# Nanobody mutations against a WXG100 family type VII secretion target

The nanobody covers a mostly helical surface of a WXG100 family type VII secretion target from Actinomycetes, where aromatic and aliphatic side chains lie among polar residues beside a loop. All structures and binding outcomes here come from computation, not measurement.

Target sequence: MVPDSSAPLPQVRSVGCDEAAAALTAYRRDAGTSHSGQAAAAQQTYRDLMGAALNAQGAVGAKIRRLAAEFQELNFRLTGMTGGDPNQVIADINTDVAEFNRLCAFG

Starting nanobody: EVQLVESGGGLVKPGGSLRLSCAASGFTISRYEMAWFRQAPGKEREFVSKIKRDGSTDYADSVKGRFTISRDNAKNSLYLQMNSLRAEDTAVYYCAREDDDTLLLQFIWGQGTLVTVSS

Predicted structure:
Amino acid sequence: MVPDSSAPLPQVRSVGCDEAAAALTAYRRDAGTSHSGQAAAAQQTYRDLMGAALNAQGAVGAKIRRLAAEFQELNFRLTGMTGGDPNQVIADINTDVAEFNRLCAFG
Amino acid sequence: EVQLVESGGGLVKPGGSLRLSCAASGFTISRYEMAWFRQAPGKEREFVSKIKRDGSTDYADSVKGRFTISRDNAKNSLYLQMNSLRAEDTAVYYCAREDDDTLLLQFIWGQGTLVTVSS
């Protein structure tokens, strides 16, 4: 397939960036507002991010693994498996997504 | 650290009234859209009411005319006055802060307060 010559050059991102971004987009799509839906989406996002991290290295890999752990903790707090305020984990996730986006050159 | 603490839930008879409070800390309530949601047993959490930064309000059709959302910026608190309560209003009520849609997780939630409407 020959690229369109008028298209901008494709951006090359670190390994794991596209897969992790897709997992995060899926969280937004699937979580909804129900408590159980948010918990289920957090668990799925944890699993997807662990997959994205398998071949990721450096700062990107570390951030993906940190996000995965945070989504697992979010699930635990939403389901009552651990104590603590889910809102603190939510704040941490939002901060780490912003850094992930910078590391992966998404915006 | 950001916290939302609801209070004021309880048992009330149909036709009665109840006032819910939500004390916010770690942020200034007037800088955000604030909302009440509720979740009845076995159902999804549903929107009840929102107050926007400019003070304008929105209500779910099922509560319009019976519920009033308000805030007290000096006390950094959100309120829900619930009048003419019905059995279908039985739910856990959640205070929520709605962040900008650029954030992945747009809502910060309180722990909830139970309202039971029963004869």

Numbering is sequential along each chain and follows no antibody scheme. In the binder's CDR3 loop, L104 rests against target L24, Y27 and V97, and L105 against target Y27, F71, I90 and I93. Both hydrogen-bond through their backbones to target N94. Binder framework residues F37, E44 and R45 meet the target from T33 to H35.

Every mutation is in the binder. Each mutant is made from and compared with the template, the best design so far.

## D101N and L105R

Binding to the target under D101N and L105R is predicted to be impaired. In the template, the backbone of CDR3 residue D101 bonds to target R28, and L105 sits among hydrophobic side chains. The mutant has no reliable bound structure, but burying a charged arginine beside target F71 and I93 is a plausible cost. The starting design remains the template.

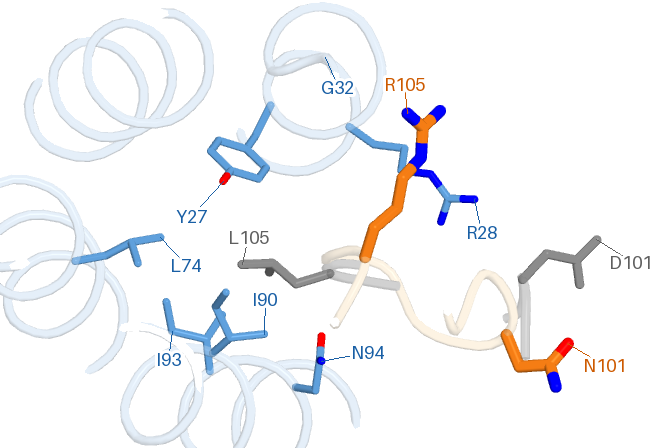
L105R and D101N near target Y27, R28 and I93, with old side chains gray, new ones orange and target residues blue. Each close-up shows one of several predicted models, with close polar atoms joined by dashes; the text follows the consensus of the predictions, so the two can differ.

## L103H and L105V

The L103H/L105V mutant is expected to be less able to bind. Histidine replaces a CDR3 leucine lying against target N94, and valine shortens the side chain reaching target F71 and I93. The new contacts are uncertain, though valine may leave that space underfilled.

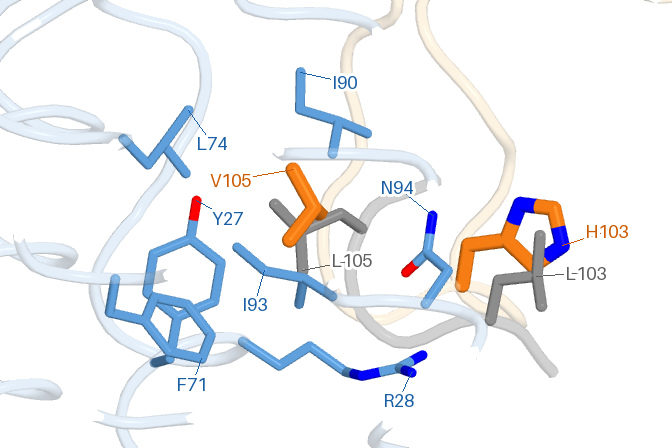
L105V and L103H with target Y27, F71, I93 and N94.

## L103W and L104F

With L103W and L104F in place, the modelled binder underperforms the template. Aromatic rings replace neighbouring leucines that touch target N94 and the L24, Y27 and V97 patch, respectively. The pair may be too bulky together, but no dependable pose is available to show it.

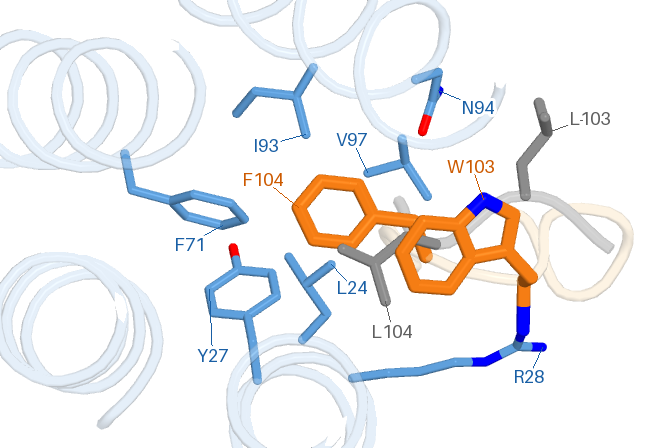
L104F and L103W with target L24, Y27, N94 and V97.

## L105R and I108N

Predicted binding under L105R and I108N is impaired. Both original CDR3 side chains contact target I90, and I108 also meets target N87. The mutant cannot be placed with confidence, but charged and polar groups are probably poor partners for the hydrocarbon of target I90.

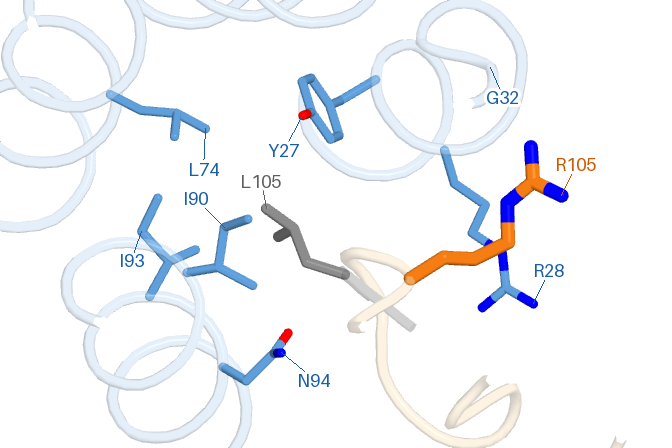
L105R with target Y27, I90 and I93.

## L103Y and L105Q

The L103Y/L105Q mutant is computed to bind less well. Tyrosine adds bulk where L103 meets target N94, and glutamine brings an amide to the hydrophobic site of L105. An amide buried without hydrogen-bond partners is costly, which may apply here, although the bound arrangement is unresolved.

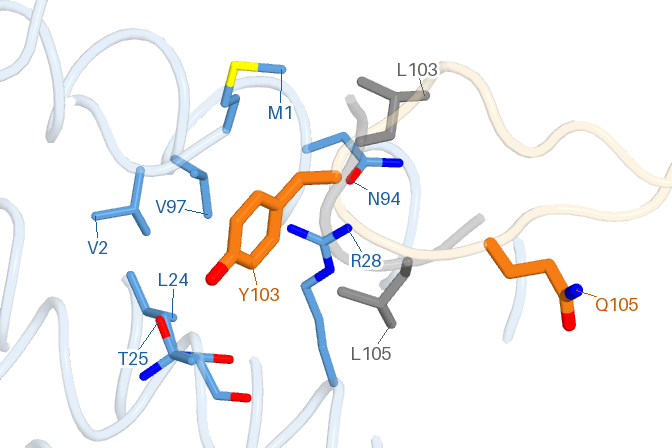
L103Y and L105Q with target L24, R28, N94 and V97.

## D100G and L105R

With D100G and L105R, the binder falls behind the template in the prediction. CDR3 residue D100 has no lasting target contact, whereas L105 has a hydrophobic seat. Glycine could loosen the loop and arginine could disrupt that seat, but no trustworthy complex emerges to distinguish them.

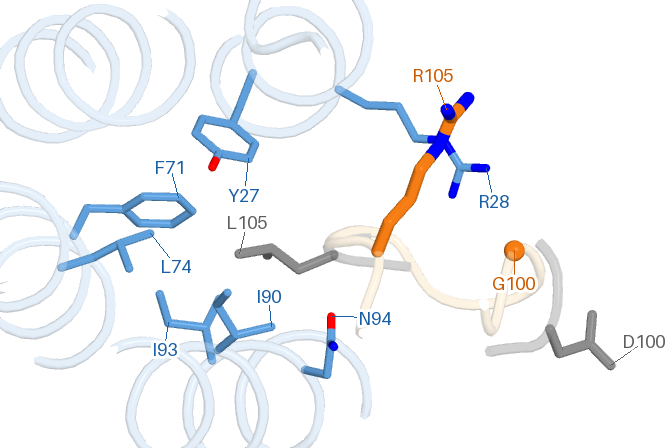
L105R and D100G with target Y27, F71, I90 and I93.

## L103N and I108T

Binding under L103N and I108T is predicted to weaken. The original side chains lie against target N94 and against target N87 and I90, respectively. Both replacements offer less nonpolar surface, a possible cause, though their placement is unclear.

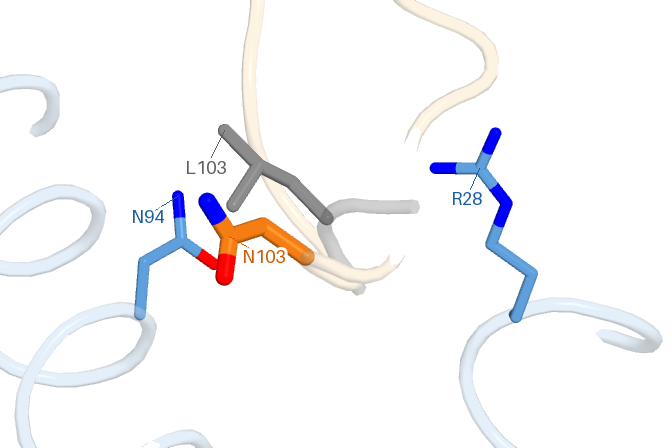
L103N with target R28 and N94.

## D101S and L104Q

D101S and L104Q are expected to leave the nanobody less able to bind. Serine could in principle keep the backbone bond from position 101 to target R28, while glutamine seems less suited than leucine to target L24 and V97. Neither idea can be checked without a settled pose.

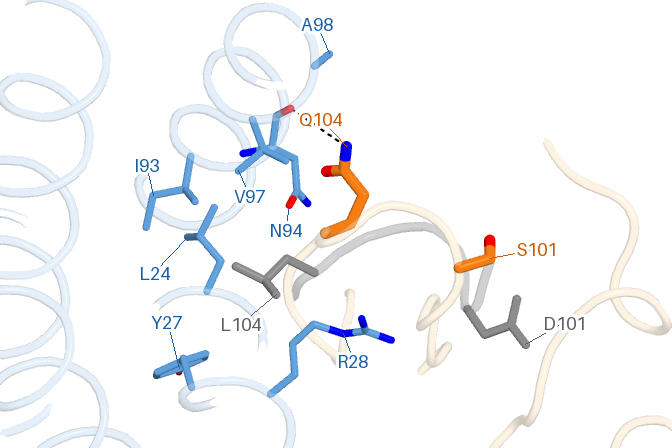
L104Q and D101S with target L24, Y27, R28 and V97.

## T102Q and L104Y

With T102Q and L104Y in place, the modelled binder trails the template. CDR3 residue T102 only grazes target R28, while L104 is well engaged with the hydrophobic patch. Tyrosine's hydroxyl may be hard to accommodate there, but the mutant's geometry is too uncertain to say.

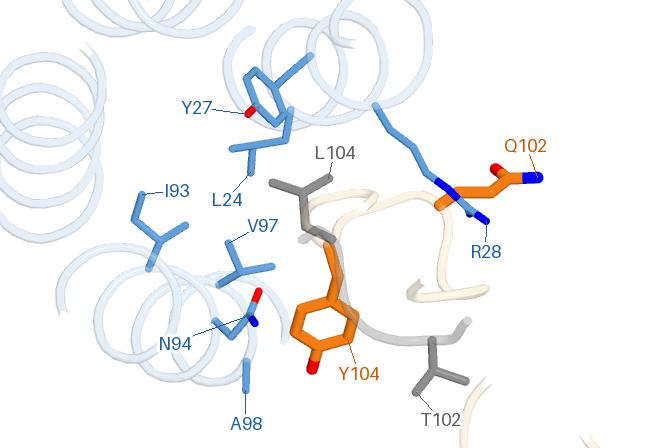
L104Y and T102Q with target L24, Y27, R28 and V97.

## L104W and I108Q

Computed binding under L104W and I108Q is impaired. Tryptophan may crowd the leucine's site between target L24, Y27 and V97, and glutamine puts a polar group where isoleucine meets target I90. No convincing binding mode is found, so both remain inferences.

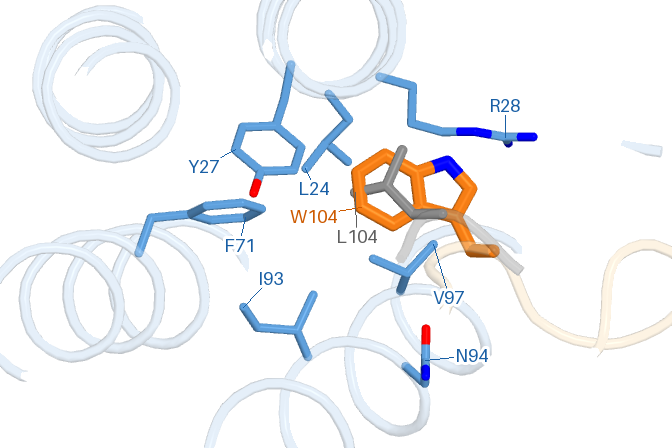
L104W with target L24, Y27, F71 and V97.

## T102V and F107R

The T102V/F107R mutant is predicted to be a poorer binder. In the template's CDR3, T102 just brushes target R28, and F107 does the same to target I90. These marginal contacts do not explain the loss, and the mutant gives no reliable pose.

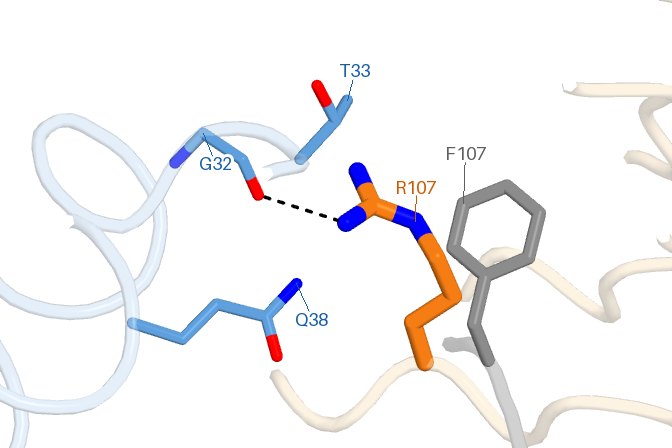
F107R with target G32, T33 and Q38.

## L105V and I108N

With L105V and I108N, the binder is expected to underperform the template. Of the side chains covering target I90, one becomes shorter and the other polar. Poorer hydrophobic coverage is a reasonable reading, although the new contacts are undetermined.

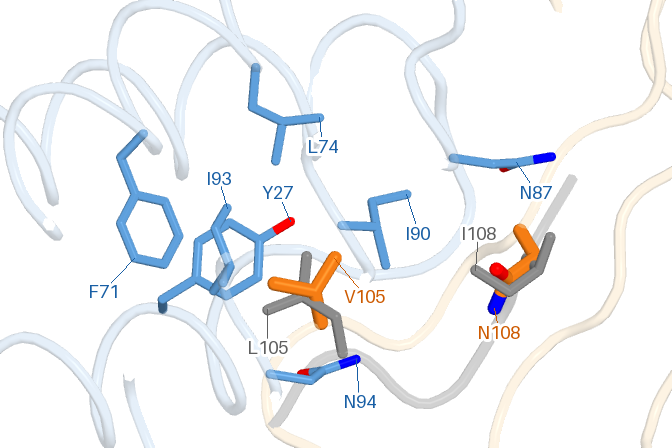
L105V and I108N with target F71, N87, I90 and I93.

## L103Y and L104V

Modelled binding under L103Y and L104V is impaired. Tyrosine enlarges the residue beside target N94, while valine may fall short of leucine's reach toward target L24, Y27 and V97. The complex is poorly defined, and the two effects cannot be separated.

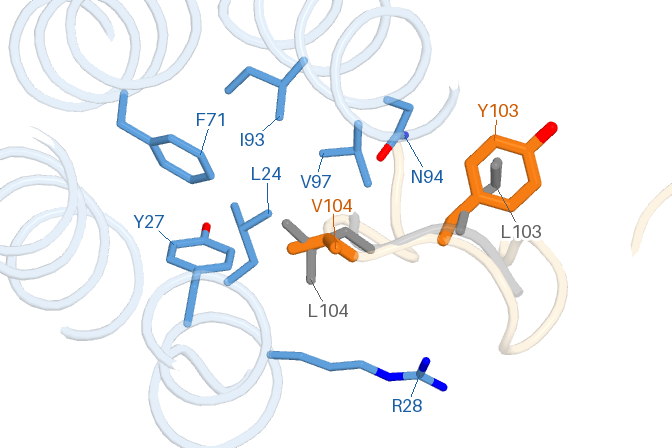
L104V and L103Y with target L24, Y27, N94 and V97.

## L105K and I108V

L105K and I108V are predicted to leave the nanobody less able to bind. Valine trims the side chain touching target N87 and I90, and lysine brings charge to the site beside target F71. No firm pose results, but lysine may face the same burial cost as arginine. The template is still the starting design.

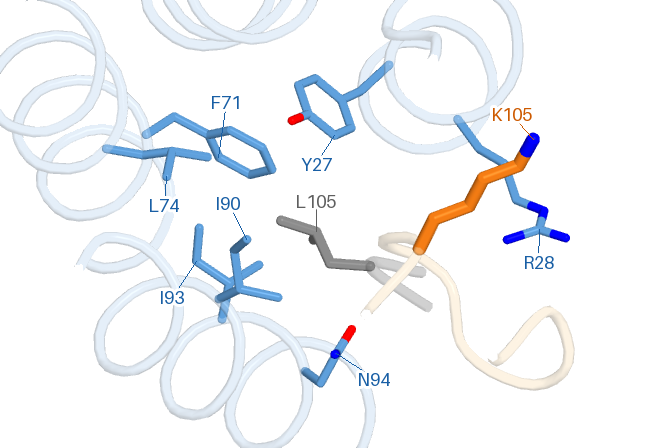
L105K with target Y27, F71, I90 and I93.

## L103T and L105I

With L103T and L105I in place, the binder is predicted to outbind the template by a wide margin. T103 keeps the contact with target N94 and adds a backbone hydrogen bond to target R28. I105 retains leucine's contacts with target Y27, F71, I90 and I93 and its backbone bond to N94. Between them, binder L104 loses its own bond to target N94.

Threonine and isoleucine both branch at the beta carbon, which may steady the loop while preserving hydrophobic volume at 105. Neither is tested alone, so the gain belongs to the pair. This mutant becomes the template.

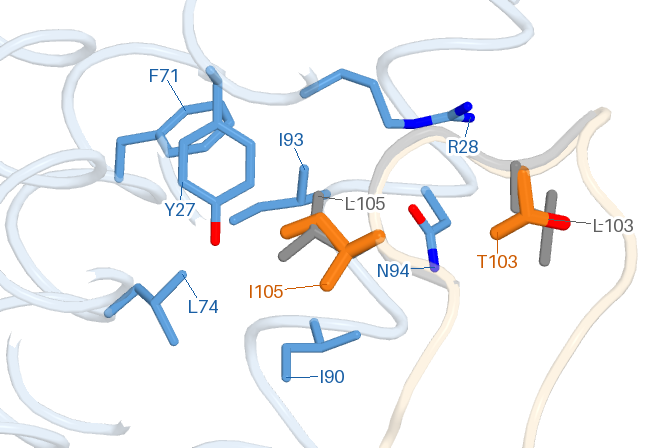
L105I and L103T with target Y27, R28, F71, I90, I93 and N94.

## T103Y and I105S

Binding under T103Y and I105S is predicted to be impaired. The pose shifts, and S105 only skims target I90, giving up isoleucine's hydrophobic contacts and backbone bond. Y103 reaches target L24, R28, F71, I93 and V97 and bonds to the backbone of L24, while its own backbone bond moves from target R28 to N94.

Binder E44 and T102 gain contacts with target H35 and N94, but binder F37, D101 and L104 lose theirs with target T33, R28 and L24, respectively. Tyrosine's added reach apparently cannot make up for these losses, and neither mutation is kept.

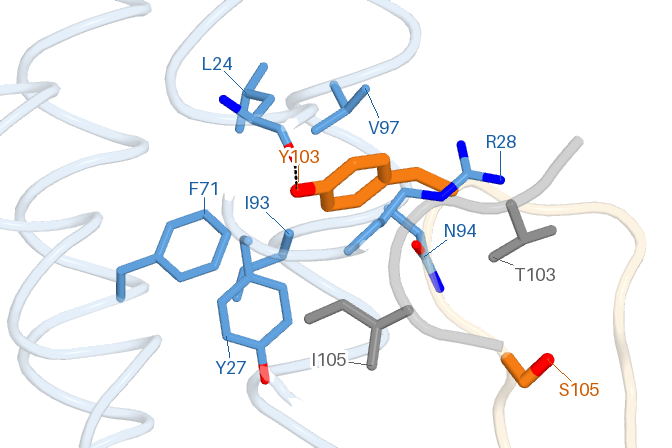
T103Y and I105S with target L24, R28, F71, I93 and N94.

## R31T and L104F

The R31T/L104F mutant is expected to be far less able to bind. Position 31, in CDR1, has no stable target contact before or after. F104 keeps leucine's contacts with target L24, Y27 and V97, along with the backbone bond to target R28 that L104 makes in this template. It also lies against target R28, F71 and I93, while the binder repositions and its T103 leaves target N94.

The contacts do not explain so large a drop, which could reflect the altered pose or an indirect effect of R31T. The template is unchanged.

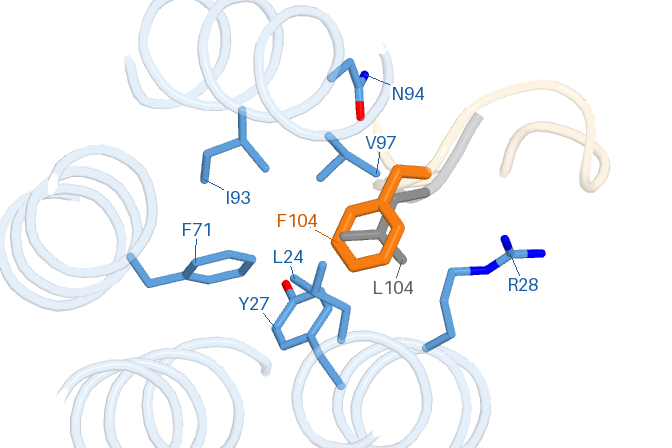
L104F with target L24, Y27, R28, F71, I93 and V97.

## D101E and T103D

With D101E and T103D, the modelled binder falls far below the template. Both original residues bond to target R28 through their backbones. Acidic side chains might seem natural partners for arginine, yet no credible pose emerges. The loop's shape may matter more here than added charge, and neither mutation carries forward.

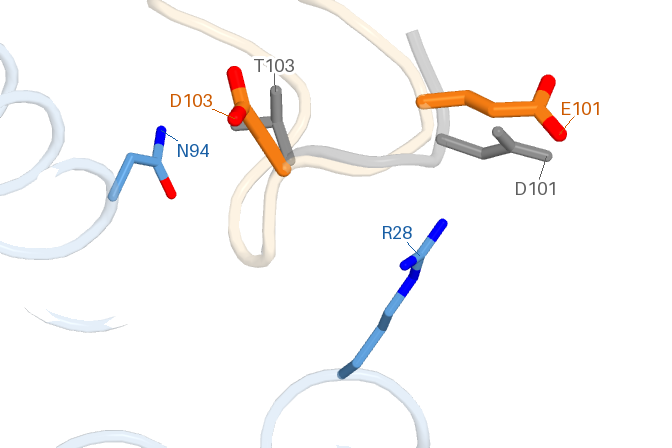
T103D and D101E with target R28 and N94.

## L104F and F107V

Binding under L104F and F107V is predicted to be greatly improved. F104 keeps the contacts with target L24, Y27 and V97, also rests against R28, and makes backbone bonds to both R28 and N94. Binder F107 lies against target T33 in this template, whereas the smaller V107 only brushes target I90.

The nanobody settles differently. Framework Q39 gains a bond to the backbone of target L78, and framework E44 meets target G37 and bonds to the backbone of A39. Binder F37 leaves target T33, and binder D101 loses its bond to target R28.

Because L104F also appears in mutants predicted to bind worse, its value probably depends on context. A smaller residue at 107 may allow a pose that suits the ring, though neither mutation is isolated. Both are kept.

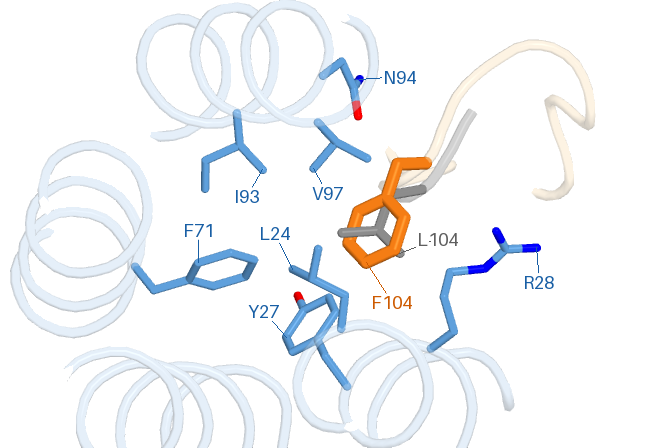
L104F with target L24, Y27, R28, N94 and V97.

## The resulting design

The best design overall carries L103T, L104F, L105I and F107V. It is predicted to bind far better than the start, and its interface is modelled with confidence.

Final nanobody: EVQLVESGGGLVKPGGSLRLSCAASGFTISRYEMAWFRQAPGKEREFVSKIKRDGSTDYADSVKGRFTISRDNAKNSLYLQMNSLRAEDTAVYYCAREDDDTTFIQVIWGQGTLVTVSS

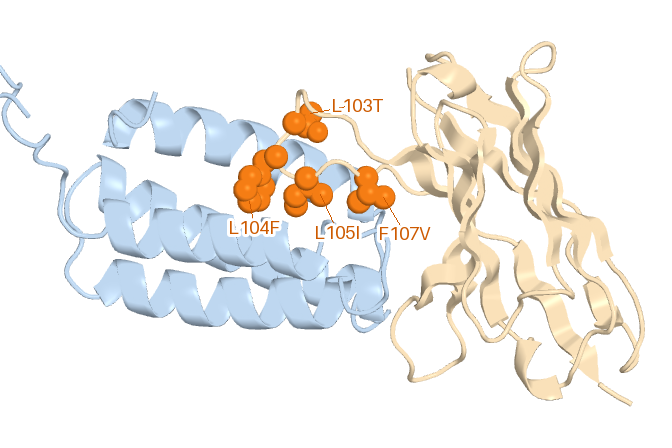
The whole final complex, with the target pale blue, the binder pale orange and the side chains that differ from the start as orange spheres.

## What this target wants from a binder

The predictions favor a hydrophobic CDR3 centre held by backbone hydrogen bonds to target R28 and N94. Binder position 105 suits a full-sized aliphatic side chain, isoleucine in the best design, against target Y27, F71, I90 and I93. Position 104 covers target L24, Y27 and V97 with leucine, or with phenylalanine when paired with V107. Threonine at 103, introduced together with I105, fits beside target N94.

Around this centre, binder I108 meets target N87, and W109 lies against target L78 and P86 with a backbone bond to N87. Binder Q39 and R45 also engage target L78. Binder F37, F47, K50 and E98 gather around target S34, and E44 bonds to the backbone of target A39 and A40. Of these surrounding positions, only 108 is varied, and no mutant replacing its isoleucine improves predicted binding.

The predictions disfavor charged, polar or shortened side chains at 105, and glutamine, valine, tyrosine or tryptophan at 104. They also disfavor aromatic or acidic residues at 103 and polar ones at 108. Since every mutant carries a pair of mutations, these preferences describe combinations and may change with the neighbouring residues.